Substitutions in a nanobody against a DUF2750 protein

The target is a DUF2750 domain-containing protein from Rubritalea, or possibly one domain of it: MTPAQREHVTSLTAAERHFHFIDKVVEHQAVWTLKKGEELLLFRDDNGKMSIPVWPHPDYAQVIAPSTWRNASVMRIDLDSFLNRTLPSCVKDDVHFLVFPVSDKKGNVVAAKDLQQELSDALENAKNKKPRTLDDLPTLPDDFIAQL

The starting binder is a nanobody, numbered sequentially like the target: EVQLQASGGGLVQAGGSLRLSCAASGRTEEILKVAWFRQAPGKEREFVTAIIWSSGKASYTDSVKGRFTISRDNAKNTVYLEMNSLKPEDTAVYYCATQVYFSLDDDFGEKHFNYWGQGTQVTVSS

This is the structural model for those sequences.
């Protein structure tokens, strides 16, 4: 990731990153997170909730892997597995999601049940080709992250 | 790293009560769940109960349901196990353990628990 790409991502709001996350996860059918061995990493958010960080692309995850997540590696979860296995397990364990955090900005914190509903709605809209109501918000170009 | 200290065990007559404590120190912000396991002489260690740190939701193995209550005190980073109507079959070393990583398995297997206390002996006389 170039310095210019990093600066652009960090200039986005949490809402802009959240919208981009939903859009790209549906488009690419995958979610990226952090792991150590076979386990997903967790951290406590500012509201005291245990959260899993998630990104729409592995390059963004690499930017936010701070020293507190030493030895963590980026893990791809296909969307089907995320919806049908990961999210239900997180609902059971009261685990939330931190959507698309960047170095000095945290993302939206979303309950697993709400994220499940949002992704399910976005998948249904993609099948029906409905336009999104936040279509004026900028999206990250795919070529912007391919340099890594 | 999380360090755990279990205490409160002892000798009690059948039908009696005990309260166990599990005090956590170190990187306690990483705790997802705290569980109690027990090991009777000559038997494998078994799951007893767990509490989700953030929500306070509890799960119990069938043999203790209605008799045992797990609770937490976030200010003291301590989990309690209130054991009532104790039976000789409850005699065991009781261990507290923490899970700090998320697992997709939906059981309470020992392999999911990352840090363990030393254990405290509970003996229930008939």
């Amino acid at each position: 990731m170039t310095p210019a790409q990093r600066e652009h991502v960090t200039s986005l709001t949490a809402a802009e990153r959240h919208f981009h996350f939903i859009d790209k996860v549906v488009e690419h059918q995958a979610v990226w997170t952090l792991k150590k061995g076979e386990e997903l990493l967790l951290f406590r958010d500012d509201n005291g909730k245990m959260s899993i960080p998630v990104w729409p692309h592995p390059d963004y995850a690499q930017v936010i892997a701070p020293s507190t997540w030493r030895n963590a590696s980026v893990m791809r979860i296909d969307l089907d597995s995320f919806l049908n296995r990961t999210l239900p397990s997180c609902v059971k364990d009261d685990v939330h999601f931190l959507v698309f955090p960047v170095s000095d900005k945290k993302g939206n914190v979303v309950a697993a049940k709400d994220l499940q509903q949002e992704l399910s709605d976005a998948l249904e809209n993609a099948k029906n080709k409905k336009p999104r109501t936040l279509d004026d918000l900028p999206t990250l170009p795919d070529d912007f992250i391919a340099q890594l | 790293e999380v360090q755990l200290q279990a205490s409160g065990g002892g000798l009690v007559q059948a039908g009696g009560s005990l309260r166990l404590s599990c005090a956590a120190s170190g990187r306690t912000e990483e705790i997802l769940k705290v569980a109690w396991f027990r090991q009777a002489p000559g038997k494998e260690r078994e799951f007893v109960t767990a509490i989700i740190w953030s929500s306070g939701k509890a799960s119990y193995t069938d043999s203790v349901k209605g008799r045992f209550t797990i609770s937490r005190d976030n200010a003291k980073n301590t989990v309690y196990l209130e054991m009532n109507s104790l039976k000789p079959e409850d005699t065991a070393v009781y261990y507290c353990a923490t899970q700090v990583y998320f697992s997709l398995d939906d059981d309470f297997g020992e392999k999911h628990f990352n840090y363990w206390g030393q254990g405290t002996q509970v003996t229930v006389s008939s």

All structures and outcomes here are predicted by a model, and none has been measured.

Problem. The starting binder is the first baseline. Its Leu32 in CDR1 rests on target Leu42. Its Phe102 in CDR3 makes a backbone hydrogen bond with target Leu40 and sits in a largely hydrophobic pocket of Leu40, Leu42, Ile52, Ser89, Cys90, Asp93 and Val95. Could you tell me whether L32N+F102W improves predicted affinity?

Solution. No, predicted affinity drops, and the mutant cannot be placed reliably on the target. Asparagine may be too polar or tryptophan too bulky, but the two effects cannot be separated.

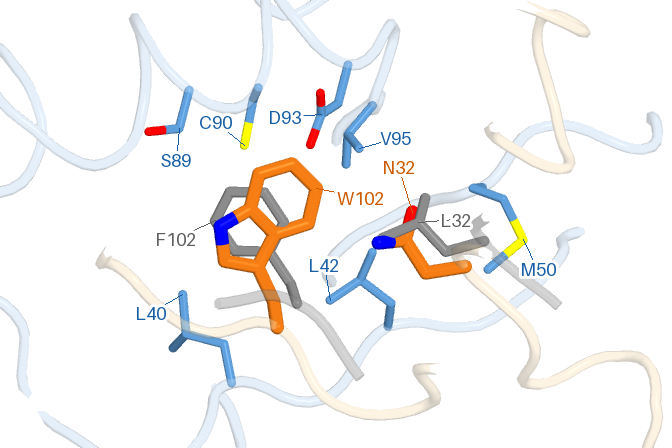
L32N+F102W near target Leu40, Leu42 and Val95, with old side chains gray, new ones orange and target residues blue. Throughout, dashed lines are the polar contacts of just the one model drawn; the text counts only contacts that most of the models share.

Problem. Binder Arg27 in CDR1 has no lasting target contact, while Ser54 in CDR2 hydrogen-bonds to target Asp94. Does R27S+S54N enhance predicted binding?

Solution. No, it reduces predicted binding, and the binding geometry becomes uncertain. The longer asparagine may fit poorly beside Asp94, though R27S could also be responsible.

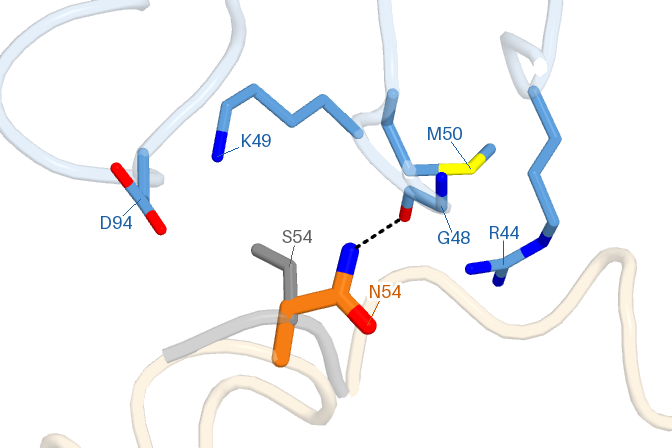
S54N with target Met50 and Asp94.

Problem. Binder Ile52 in CDR2 lies against target Asp93. What does I52R do to predicted affinity?

Solution. It lowers predicted affinity, leaving no dependable model of the complex. Arginine could in principle pair with aspartate, but binder Lys33 already does so, and a long, charged side chain may crowd the spot.

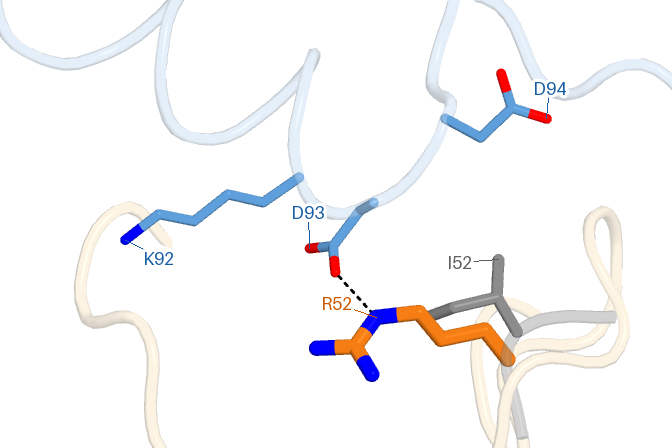
I52R with target Lys92, Asp93 and Asp94.

Problem. Binder Gly109 in CDR3 makes no persistent contact with the target. Which direction does predicted binding move with G109S?

Solution. Predicted binding moves sharply upward, and this mutant becomes the baseline. Ser109 also stays clear of the target, although binder Glu29 gains a backbone hydrogen bond to target Arg44. The contacts hardly explain so large a gain. Serine is less flexible than glycine and may steady the loop.

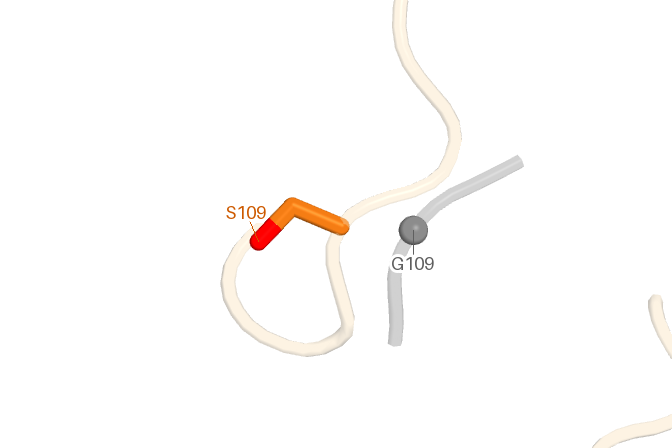
G109S, with no target residue close enough to draw.

Problem. Binder Ile52 still touches target Asp93, and Phe102 occupies the pocket. Can you say whether I52E+F102W improves predicted affinity?

Solution. No, predicted affinity drops steeply, and no convincing bound arrangement emerges. Glutamate may be repelled by Asp93, and tryptophan may overfill the pocket. Both mutants containing Trp102 fare poorly, but neither tests it alone.

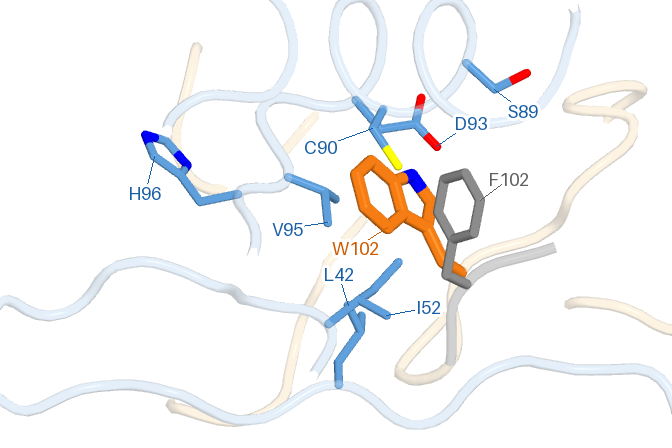
F102W, laid onto the earlier design's pose, with target Leu42, Ile52, Cys90 and Val95.

Problem. Binder Glu29 in CDR1 lies against target Arg44 and makes a backbone hydrogen bond to it. His112 in CDR3 grazes target Glu39. Does E29D+H112N enhance predicted binding?

Solution. No, it greatly reduces predicted binding, and the binder's placement is unreliable. Aspartate keeps the charge with a shorter reach, which may matter beside Arg44, but the loss could equally come from H112N.

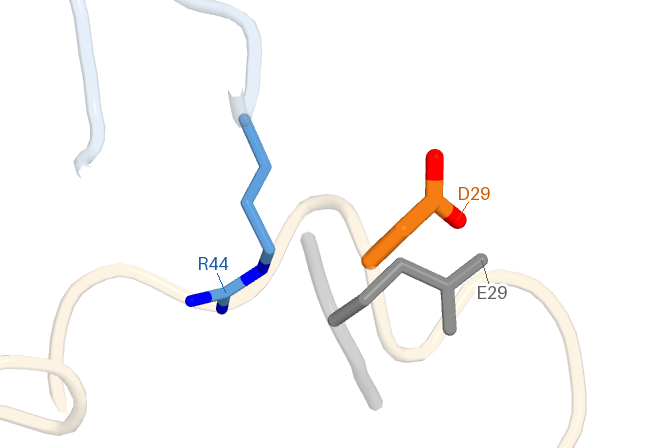
E29D with target Arg44.

Problem. Binder Tyr101 in CDR3 spreads across target Lys36, Glu39 and Leu41, and nearby Lys111 only brushes Glu39. What does Y101N+K111H do to predicted affinity?

Solution. It lowers predicted affinity. Asn101 touches and hydrogen-bonds to Glu39 but reaches neither Lys36 nor Leu41, and His111 has no stable contact. A hydrogen bond may be poor compensation for a broad aromatic surface, though removing a positive charge near Glu39 may also contribute.

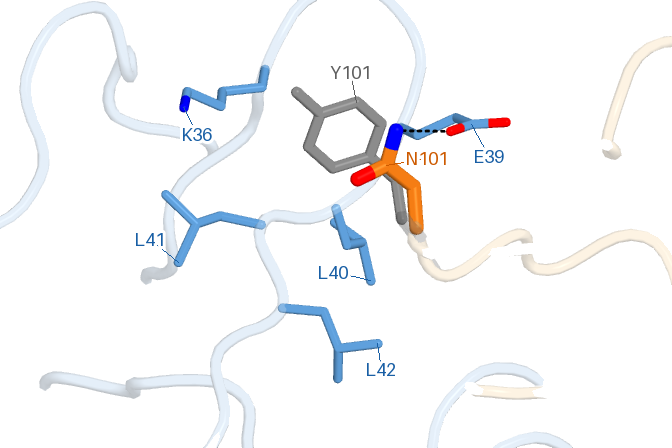
Y101N with target Lys36, Glu39 and Leu41.

Problem. Binder Ile31 in CDR1 has only glancing contact with target Arg44, and Ser54 hydrogen-bonds to target Asp94. Which direction does predicted binding move with I31A+S54T?

Solution. Predicted binding moves upward, and both substitutions join the baseline. Ala31 makes a backbone hydrogen bond to Arg44, Thr54 keeps the bond to Asp94, and binder Leu32 now reaches target Val95. A smaller residue at 31 may let CDR1 settle closer, but this mutant alone cannot apportion the credit.

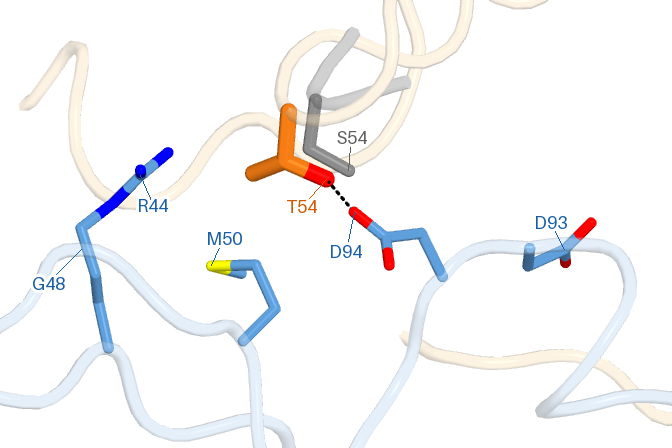
S54T with target Arg44, Met50 and Asp94.

Problem. Binder Asp106 in CDR3 forms a salt bridge with target Lys92. Could you tell me whether D106L improves predicted affinity?

Solution. No, predicted affinity falls a long way. Leu106 lies against target Ser89 and Lys92, but the salt bridge is gone, and binder Tyr101 loses target Leu41. This charged part of the helix seems to favor an opposite charge over nonpolar contact.

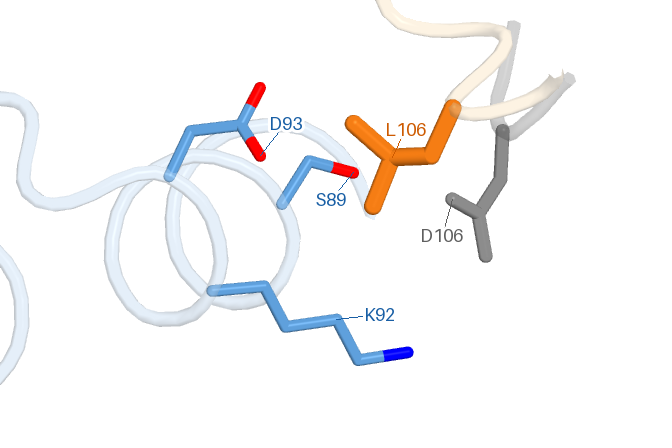
D106L with target Ser89, Lys92 and Asp93.

Problem. Binder Phe102 fills the pocket and holds its backbone bond to target Leu40. Does F102L enhance predicted binding?

Solution. No, predicted binding is essentially unaltered, and the baseline keeps phenylalanine. Leu102 touches only target Ser89, Cys90 and Asp93, and the backbone bond disappears. Binder Leu32 trades target Leu42 and Val95 for Asp93, Tyr101 loses target Lys36, and binder Lys33 nears the like charge of target Lys92. These changes would suggest a penalty, so the contacts do not explain the tie.

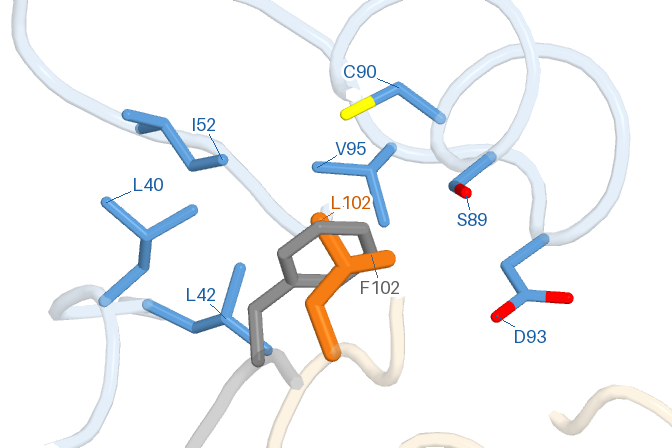
F102L with target Leu42, Ser89, Cys90 and Asp93.

Problem. The baseline again offers Phe102, enclosed by the pocket from target Leu40 to Val95. What does F102M do to predicted affinity?

Solution. It lowers predicted affinity substantially. Met102 keeps the backbone bond and all the pocket contacts except Val95. Elsewhere, binder Tyr101 loses target Leu41, and His112 loses a hydrogen bond to target Glu39. Since leucine is tolerated with less contact, pocket coverage cannot be the whole reason. The flexible, unbranched methionine may hold CDR3 less firmly.

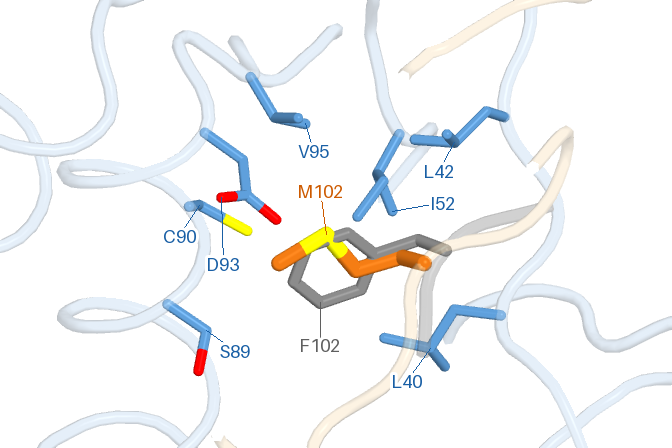
F102M with target Leu40, Leu42, Ile52 and Val95.

Problem. Binder Asp105 in CDR3 forms a salt bridge with target Arg85 in the starting design but only skims it in the current baseline. Which direction does predicted binding move with D105V?

Solution. Predicted binding moves far downward. Val105 has no lasting target contact, binder Leu104 shifts from Arg85 to target Leu40, and Ala31 loses its bond to target Arg44. Even a loosely placed negative charge may help position the loop beside Arg85.

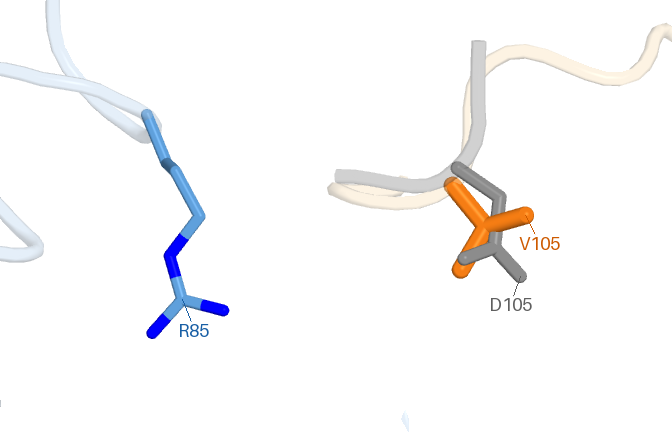
D105V with target Arg85.

Problem. Binder Thr54 hydrogen-bonds to target Asp94. Can you say whether the reversion T54S improves predicted affinity?

Solution. No, predicted affinity drops, although Ser54 makes the same bond. This isolates a benefit of threonine in the presence of Ala31. The contacts do not show why, but its methyl group may orient the hydroxyl or fill a little space.

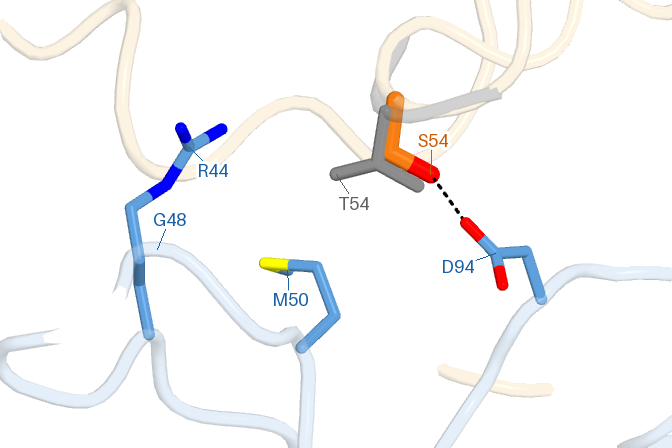
T54S with target Met50 and Asp94.

Problem. Binder Asp105 remains in light contact with target Arg85. Does D105Y enhance predicted binding?

Solution. No, it reduces predicted binding markedly. Tyr105 scarcely meets Arg85, and binder Leu104 again loses that arginine. A small nonpolar residue and a large aromatic one both do badly here, which points to the lost aspartate, probably its charge.

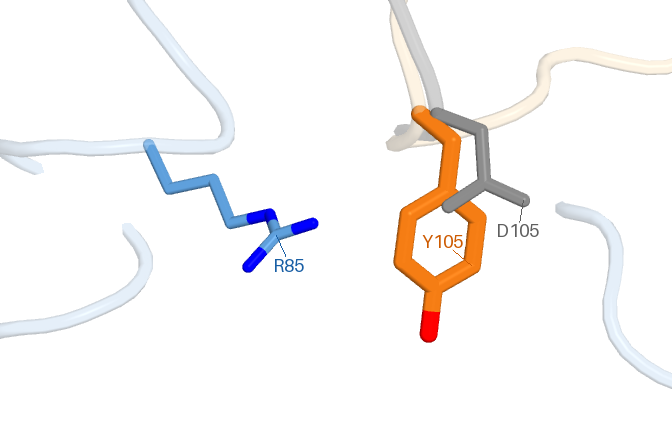
D105Y with target Arg85.

Problem. Binder Leu32 rests on target Leu42, Met50 and Val95. What does L32F do to predicted affinity?

Solution. It raises predicted affinity, and the mutant becomes the baseline. Phe32 keeps those contacts and adds target Asp93. Binder Thr54 exchanges its bond to Asp94 for contact with Met50, and binder Lys57 gains a hydrogen bond to the backbone of target Lys92. The larger ring probably covers this hydrophobic patch more fully.

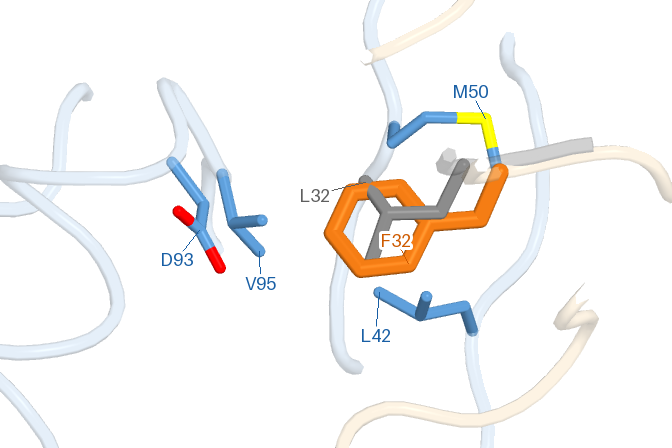
L32F with target Leu42, Met50, Asp93 and Val95.

Problem. Binder Lys57 in CDR2 now hydrogen-bonds to the backbone of target Lys92. Which direction does predicted binding move with K57A?

Solution. Predicted binding stays about flat, and the baseline retains lysine. Ala57 makes no regular target contact, so the lost bond seems to be worth little, as is common for a flexible side chain that water can satisfy.

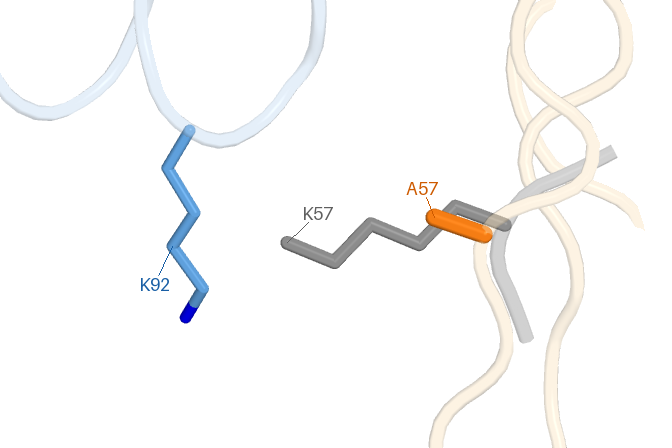
K57A with target Lys92.

Problem. Binder Phe102 lies among the pocket's hydrophobic residues and also touches target Ser89 and Asp93. Could you tell me whether F102R improves predicted affinity?

Solution. No, predicted affinity drops heavily. Arg102 keeps the backbone bond to Leu40, hydrogen-bonds to Ser89 and forms a salt bridge with Asp93, but no longer nestles against target Leu40, Ile52, Cys90 or Val95. Binder Tyr101 gains a hydrogen bond to target Lys36, Ser103 loses target Glu39, and Leu104 moves from target Arg85 to Leu40. The new polar bonds probably cannot repay the cost of putting a charge in this pocket.

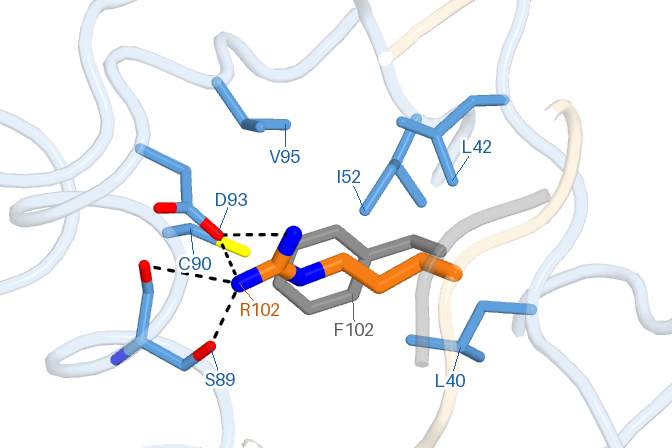
F102R with target Leu42, Ser89, Cys90 and Asp93.

The best design carries I31A+L32F+S54T+G109S and is predicted to bind far better than the start, with a confidently modelled interface: EVQLQASGGGLVQAGGSLRLSCAASGRTEEAFKVAWFRQAPGKEREFVTAIIWTSGKASYTDSVKGRFTISRDNAKNTVYLEMNSLKPEDTAVYYCATQVYFSLDDDFSEKHFNYWGQGTQVTVSS

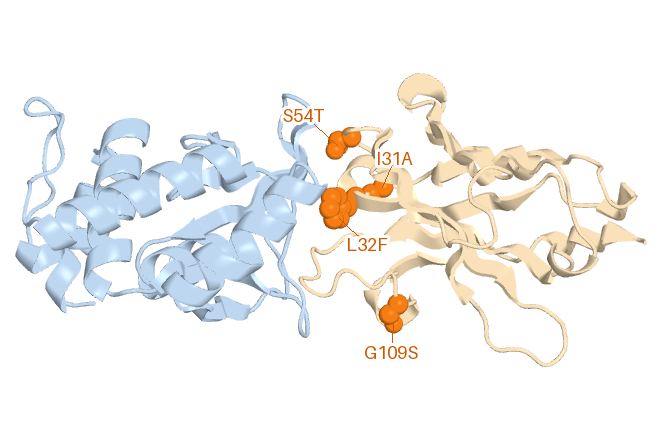
The final complex, with the target pale blue, the binder pale orange and side chains that differ from the start as orange spheres.

The predictions favor a hydrophobic center. Binder Phe32 covers target Leu42, Met50 and Val95, while Phe102 fills the adjoining pocket. Leucine does about as well at 102, but methionine and arginine should be avoided, and tryptophan is suspect. Tyr101 appears useful across target Lys36, Glu39 and Leu41, though its replacement is tested only in a pair.

Around that center, the predictions favor binder Asp105 and Asp106 facing target Arg85 and Lys92, and disfavor the uncharged replacements tried. Beside target Asp93, binder Lys33 supplies an untested salt bridge, and position 52 does better with isoleucine than arginine. Threonine is preferred to serine at binder position 54, Ala31 is compatible with a backbone bond to target Arg44, and Lys57 appears dispensable. Away from the contact surface, the predictions strongly favor serine over glycine at binder position 109, possibly because it steadies CDR3.